The target is a bacterial YebG family protein.

Target sequence: MAVITKYVVVRNGVELDKEFLVKKEAEAYDKMLDAAENLAAFIKDRDLDIELEDSTVDAISVFLAKNGPEVVRILKGLKPMEAPAKKPQAKNGETQEVAVKKKAPAAKTGPKGK

Starting binder sequence: SEEKIVKQILKYKKQFRKFRKEYLRLLREGGKKSLEEAEEMLLRMLIMGALAILYLKKQIGNVTFEQAVYLLSADIDEKMIKEYIKRINN

Modelled complex:
Amino acid sequence: MAVITKYVVVRNGVELDKEFLVKKEAEAYDKMLDAAENLAAFIKDRDLDIELEDSTVDAISVFLAKNGPEVVRILKGLKPMEAPAKKPQAKNGETQEVAVKKKAPAAKTGPKGK
Amino acid sequence: SEEKIVKQILKYKKQFRKFRKEYLRLLREGGKKSLEEAEEMLLRMLIMGALAILYLKKQIGNVTFEQAVYLLSADIDEKMIKEYIKRINN
């Protein structure tokens, strides 16, 4: 085992510092950065009533591109918890994840329609 | 310092709770226009959450997004914030 292959992402002719052992991870990272660039442009184009430097917008955009679905799920299902210790559980008045995409079975009548 | 971290969290907390309050109000109102405005508030909440976790990861490292959102959303005072930060830092 004398040979190791490493992948780097090249953007605009510049190699990024991050190295990957798996090609798919490098490709996913590149696609995530594409999304982050689009998101940064979107954020900068809006009047958000939030004071943000460009470098901060870029960092936020990368974070959201990496974690967007999880972040949205947590915020939409946010339940005030007194003191989450590790992995707080988000909940939206709906109690269980049944098959799969049961999003708001939405009936708010949770007790009846459960 | 811990005091600086707590002060910054309180600052983010104020903005996050303002946006969350408006988000929930718009969802209750319903209607196409109100739901479109709610999406804008959700974006603002996402941005505040991202600011908080990026800040906290830089300051104390091992923090999850749920923990950062709890700090922003919960009705806890400065002392409780200090305790929670110690707890998430192991």

All structures and effects on binding described here were predicted by a model, not measured.

## Mutant 1: R20N and M45E

The binder substitutions R20N and M45E ranked worse than the starting design, which remained the reference, meaning the best design so far. R20 in helix 1 had rested against target L78, and M45 in helix 2 had grazed target L75. The mutant could not be placed reliably on the target, so its contacts were unknown. A short amide and a carboxylate may have been poor partners for these leucines.

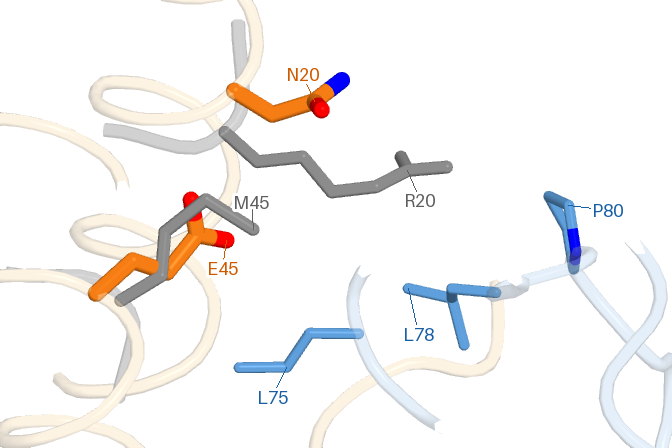
R20N and M45E overlaid on the earlier pose, with old side chains in gray, new ones in orange and target L75, L78 and P80 in blue. Throughout, dashed lines are the polar contacts of just the one model drawn; a bond that most other predictions lack is treated as absent in the text.

## Mutant 2: L24N and I53Y

L24N with I53Y came out ahead in the prediction and became the reference. Binder position 53, in helix 2, lay against target F63 before and after, while position 24 made no lasting contact. An aromatic ring may have suited F63 better than isoleucine did. However, the binder also shifted, and its Q15 gained a hydrogen bond to the backbone of target L48, so the gain could not be assigned to one substitution.

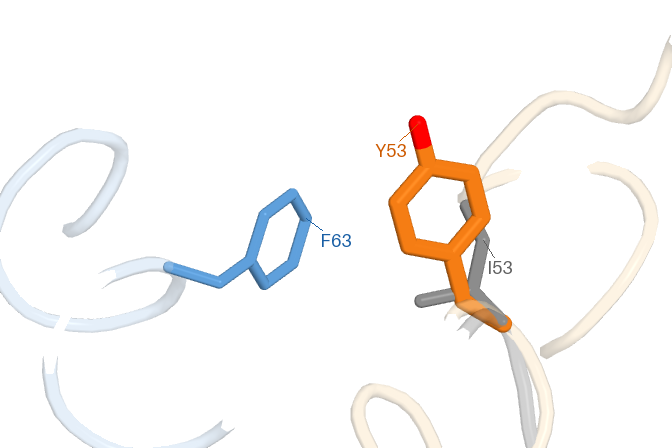
I53Y beside target F63, with the old binder overlaid on the new pose.

## Mutant 3: Y12F and F19W

Predicted binding was weaker with Y12F and F19W, both in helix 1, and neither was kept. Binder Y12 had touched target I50, whereas phenylalanine did not. Tryptophan at 19 still met target L48, but the pose moved and the hydrogen bond from binder Q15 disappeared. Either the lost contact at 12 or the larger ring at 19 could have been responsible.

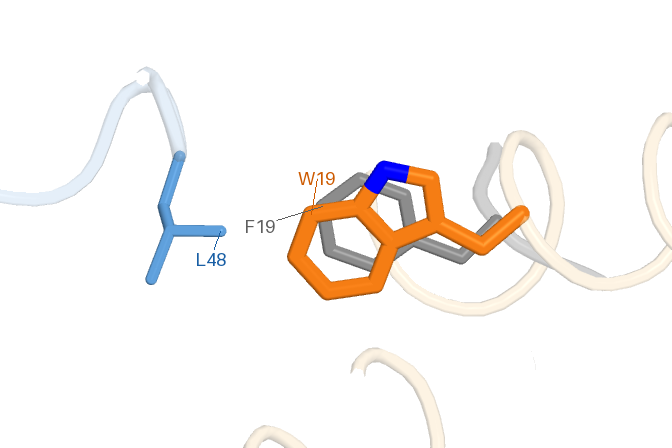
F19W next to target L48.

## Mutant 4: F65H and Y84N

F65H and Y84N together ranked about level with the reference and were not adopted. In helix 3, histidine kept the phenylalanine's contacts with target F63 and V71 but lost I74. In helix 4, asparagine gave up the tyrosine's contact with target P105. A smaller, more polar ring thus seemed tolerable at binder position 65, at least in this pairing.

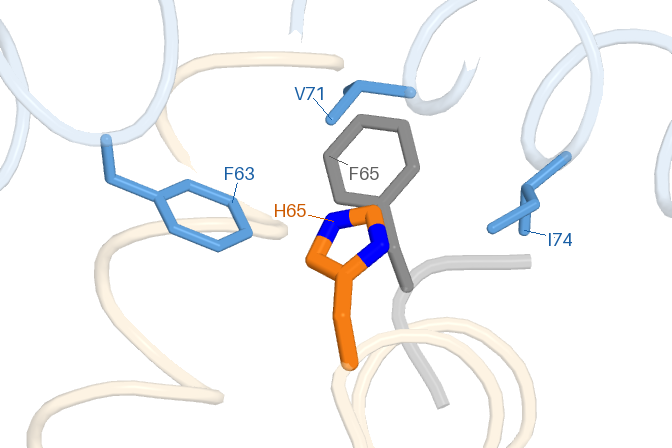
F65H among target F63, V71 and I74.

## Mutant 5: R20I and R87V

With R20I and R87V, predicted binding hardly changed, and the reference stood. Binder R20 had only brushed target P80, and isoleucine settled against target M81 instead. Position 87, in helix 4, had no stable partner either way. The new hydrophobic contact may have offset losses at binder Q15 and E40 as the pose shifted.

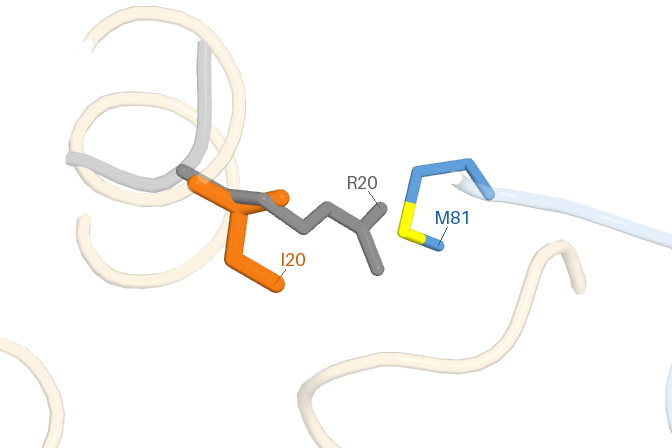
R20I near target M81, with the old binder overlaid on the new pose.

## Mutant 6: Y23R and R44L

The mutant carrying Y23R and R44L was predicted to bind better, and both substitutions were carried forward. Binder R44, in helix 2, had lain against target R46 and L48, bringing two positive charges together. In a shifted pose, leucine contacted target F42 and R46 without that repulsion, a plausible source of the gain. Binder position 23 made no consistent contact before or after, although an indirect contribution could not be excluded.

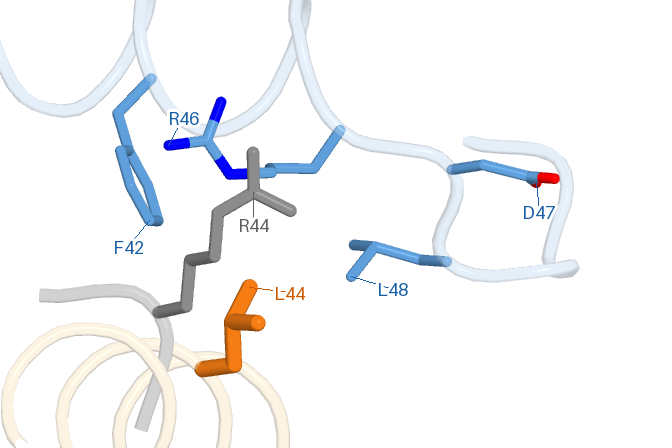
R44L with target F42, R46, D47 and L48.

## Mutant 7: L35K and Q67E

L35K plus Q67E scored about the same as the reference and was set aside. Neither residue at binder position 35, in helix 2, engaged the target. In helix 3, Q67 had lacked a regular partner, and glutamate only skimmed target P84 and K86. Binder Y70 picked up contacts with target A83 and P84, with no evident benefit.

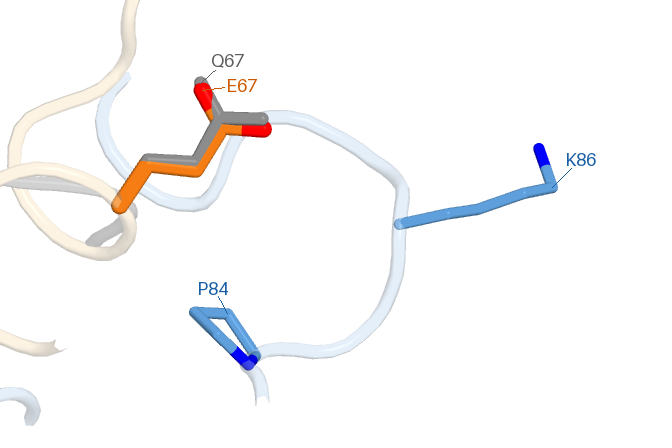
Q67E near target P84 and K86, with the old binder overlaid on the new pose.

## Mutant 8: L46A and I76N

L46A and I76N scored far above the reference, and this mutant replaced it. Binder L46, in helix 2, had pressed against target V71, V72 and L75, whereas alanine touched only target L64. Binder position 76, in a loop, had no lasting contact in either form.

Meanwhile, binder F16 and R20 both reached target L78, and R20 formed a hydrogen bond to the backbone of target K79. One reading is that a smaller side chain at 46 let helix 1 close onto the target, though the two substitutions were not tested separately.

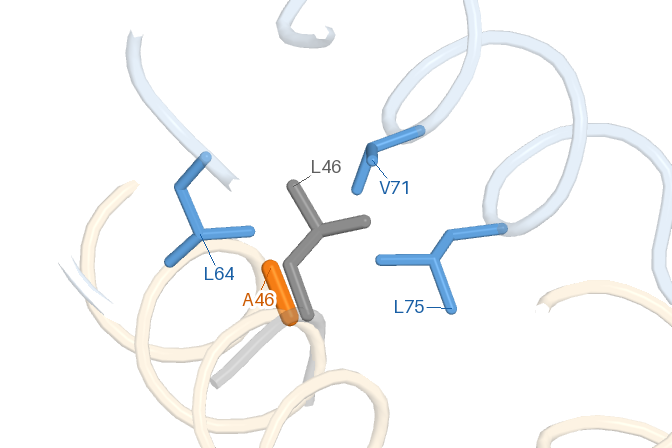
L46A with target L64, V71 and L75, the old binder overlaid on the new pose.

## Mutant 9: L27I and L44M

L27I with L44M left the ranking essentially unchanged, so neither was retained. Methionine at binder position 44 preserved leucine's contacts with target F42 and R46 and extended to L48. Position 27, in helix 1, had no stable contact before or after. With the charge at 44 already gone, extra reach apparently added little.

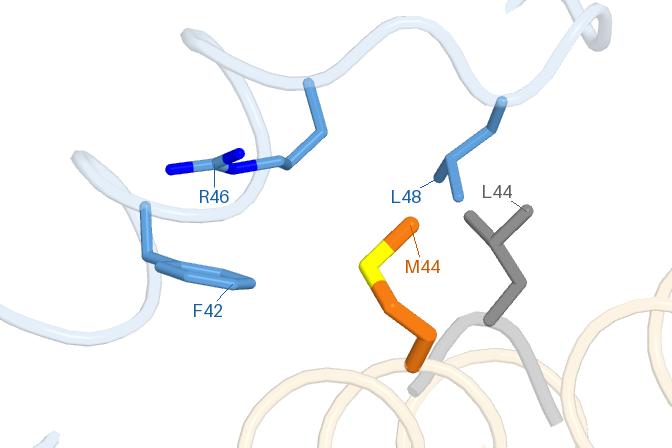
L44M beside target F42, R46 and L48.

## Mutant 10: A46I and F65L

The combination of A46I and F65L came out far behind in the prediction and was dropped. Isoleucine at binder position 46 kept target L64 and added V71 and L75, while leucine at 65 retained target F63, V71 and I74. Yet the pose moved, and binder F16 and R20 lost their hold on the target loop at L78 and K79. This fitted the idea that bulk at 46 held helix 1 away, although losing the ring at 65 may also have mattered.

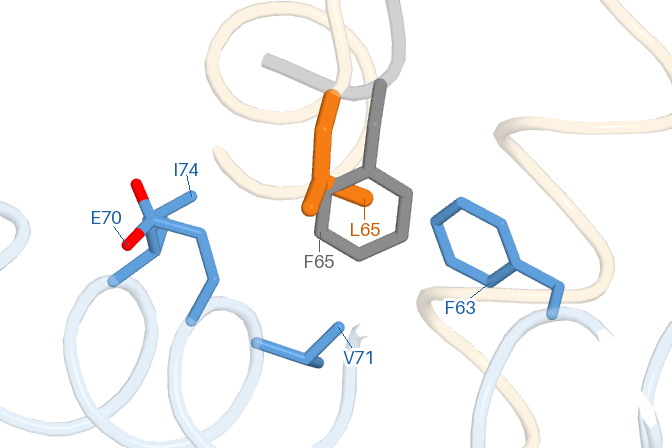
F65L with target F63, E70, V71 and I74.

## Mutant 11: G31I and L44I

G31I and L44I were predicted to bind about as well as the reference, which stayed in place. Binder position 31, in a loop, found no partner as either residue. Isoleucine at 44 held on to target F42 but lost R46. Leucine, methionine and isoleucine therefore appeared broadly interchangeable here.

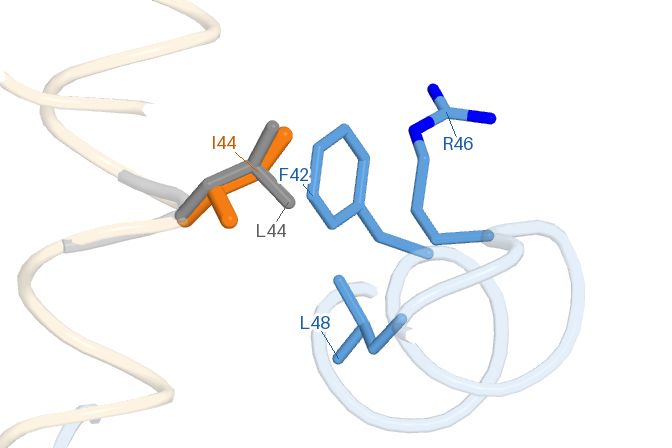
L44I near target F42, R46 and L48.

## Mutant 12: Q15L and F65W

Predicted binding was far weaker with Q15L and F65W, and both were discarded. In helix 1, Q15 had lightly touched target L48, D49 and I50, and leucine settled on I50. Tryptophan at 65 kept target F63, V71 and I74, but the binder shifted. Its E66 approached the similarly charged target E70, and helix 1 lost target L78 and K79. The larger ring may have forced this movement, though Q15L could have contributed.

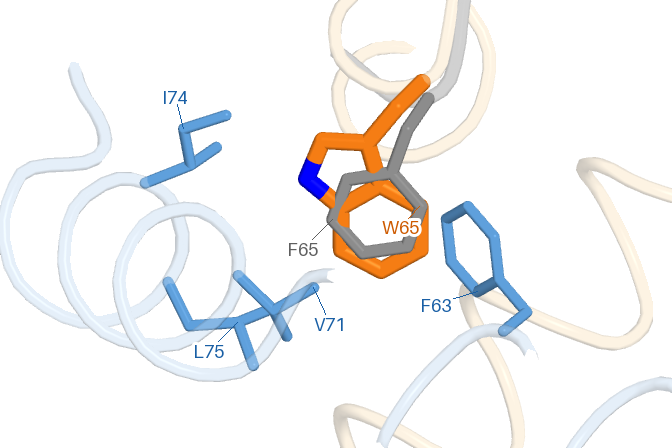
F65W among target F63, V71, I74 and L75, with the old binder overlaid on the new pose.

## Mutant 13: Y12F and I47Y

Y12F paired with I47Y ranked worse and was not kept. Binder position 12 touched target I50 with either ring. In helix 2, I47 had sat against target F42 and I43. Tyrosine left F42, contacted target L39, I43, I60 and L64, and hydrogen bonded to S61 and the backbone of L39 and A40. These bonds may not have repaid the cost of fitting a large ring and its hydroxyl among hydrophobic side chains.

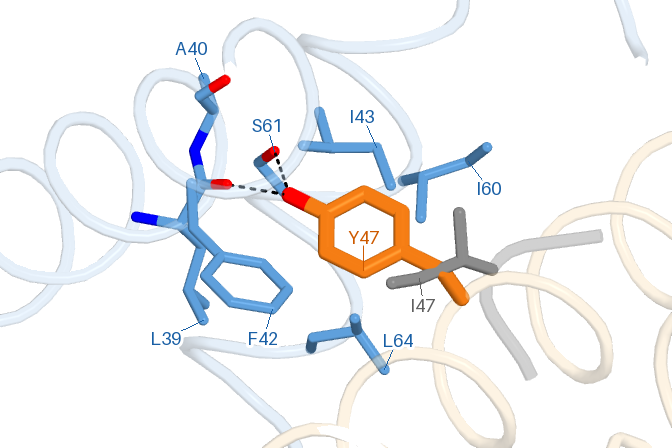
I47Y with target L39, A40, F42, I43, I60, S61 and L64.

## Mutant 14: R20Y and G30S

R20Y and G30S came out even in the prediction, leaving the reference unchanged. Tyrosine reproduced the arginine's contacts with target L78 and M81 and its hydrogen bond to the K79 backbone, suggesting that binder position 20 did not need a positive charge. Loop position 30 remained without a partner, and new contacts from binder R17, Y70 and Y84 brought no clear advantage.

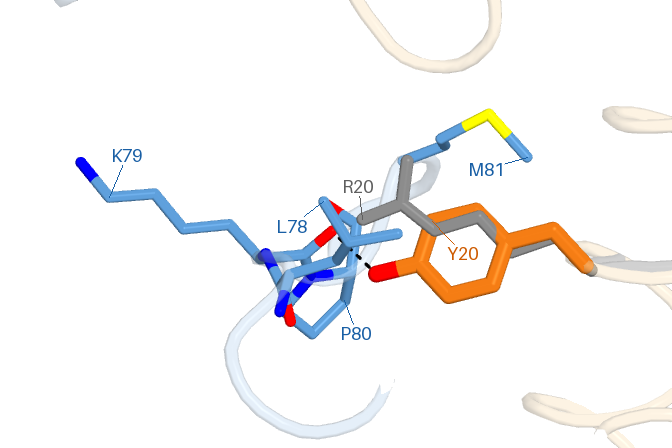
R20Y along target L78, K79, P80 and M81, with the old binder overlaid on the new pose.

## Mutant 15: F16W and L42R

With F16W and L42R, the binder scored below the reference, and neither substitution was adopted. Binder F16 had leaned on target L75 and L78, but tryptophan made no stable contact. In helix 2, L42 had met target L75 and K76, whereas arginine kept only K76, placing like charges together. Binder R20 also lost the target loop as the pose shifted. Both repulsion and lost hydrophobic packing were plausible causes.

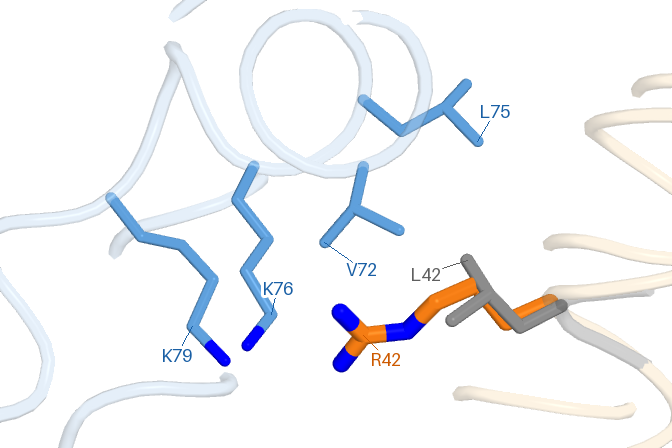
L42R near target V72, L75, K76 and K79, with the old binder overlaid on the new pose.

## Mutant 16: I47F and L51H

I47F and L51H, both in helix 2, were predicted to bind worse, so the reference held. Phenylalanine at 47 kept target I43 and traded F42 for L48, L52 and I60. Binder L51 had spanned target I50, L52 and I60, but histidine reached only I60. Binder Y12 also lost target I50. A ring at 47 may again have fitted poorly, or histidine may have been too polar for this patch.

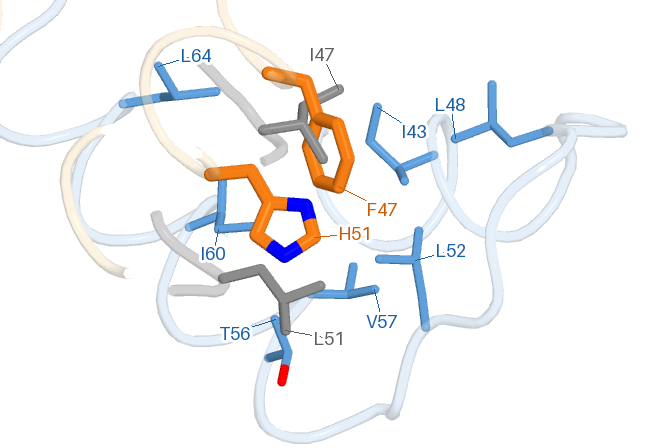
I47F and L51H with target I43, L48, L52, I60 and neighboring residues.

## What the predictions favored

The best design overall was mutant 8, which ranked far better than the start and had a confidently predicted interface. It carried Y23R, L24N, R44L, L46A, I53Y and I76N.

Final binder sequence: SEEKIVKQILKYKKQFRKFRKERNRLLREGGKKSLEEAEEMLLLMAIMGALAYLYLKKQIGNVTFEQAVYLLSADNDEKMIKEYIKRINN

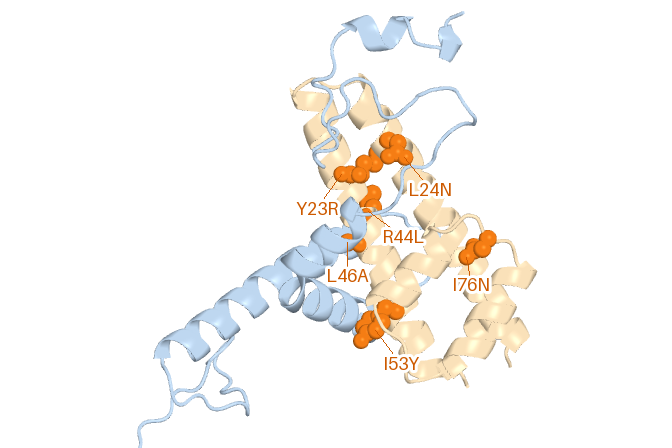
The final complex, with the target in pale blue, the binder in pale orange and side chains that differ from the start as orange spheres.

The predictions favored a largely hydrophobic face centered on binder helix 2, although paired substitutions made each preference an inference. That face had an uncharged, nonaromatic side chain at 44 beside target F42 and R46, a small one at 46 by target L64, and an aromatic ring at 53 against target F63. Aliphatic residues at 47 and 51 covered target I43, I50, L52 and I60.

On the flanks, binder F16 and L42 met target L75, while arginine or tyrosine at 20 could both lie along the target loop and hydrogen bond to its backbone. Phenylalanine at 65 suited target F63, V71 and I74, and histidine was tolerated in an earlier reference.

The predictions argued against positive charges near target R46 or K76, bulk at binder position 46, rings at 47, histidine at 51, and tryptophan at 16, 19 or 65. Above all, they favored side chains that left helix 1 seated against target L78 and K79, even at the cost of some local contacts.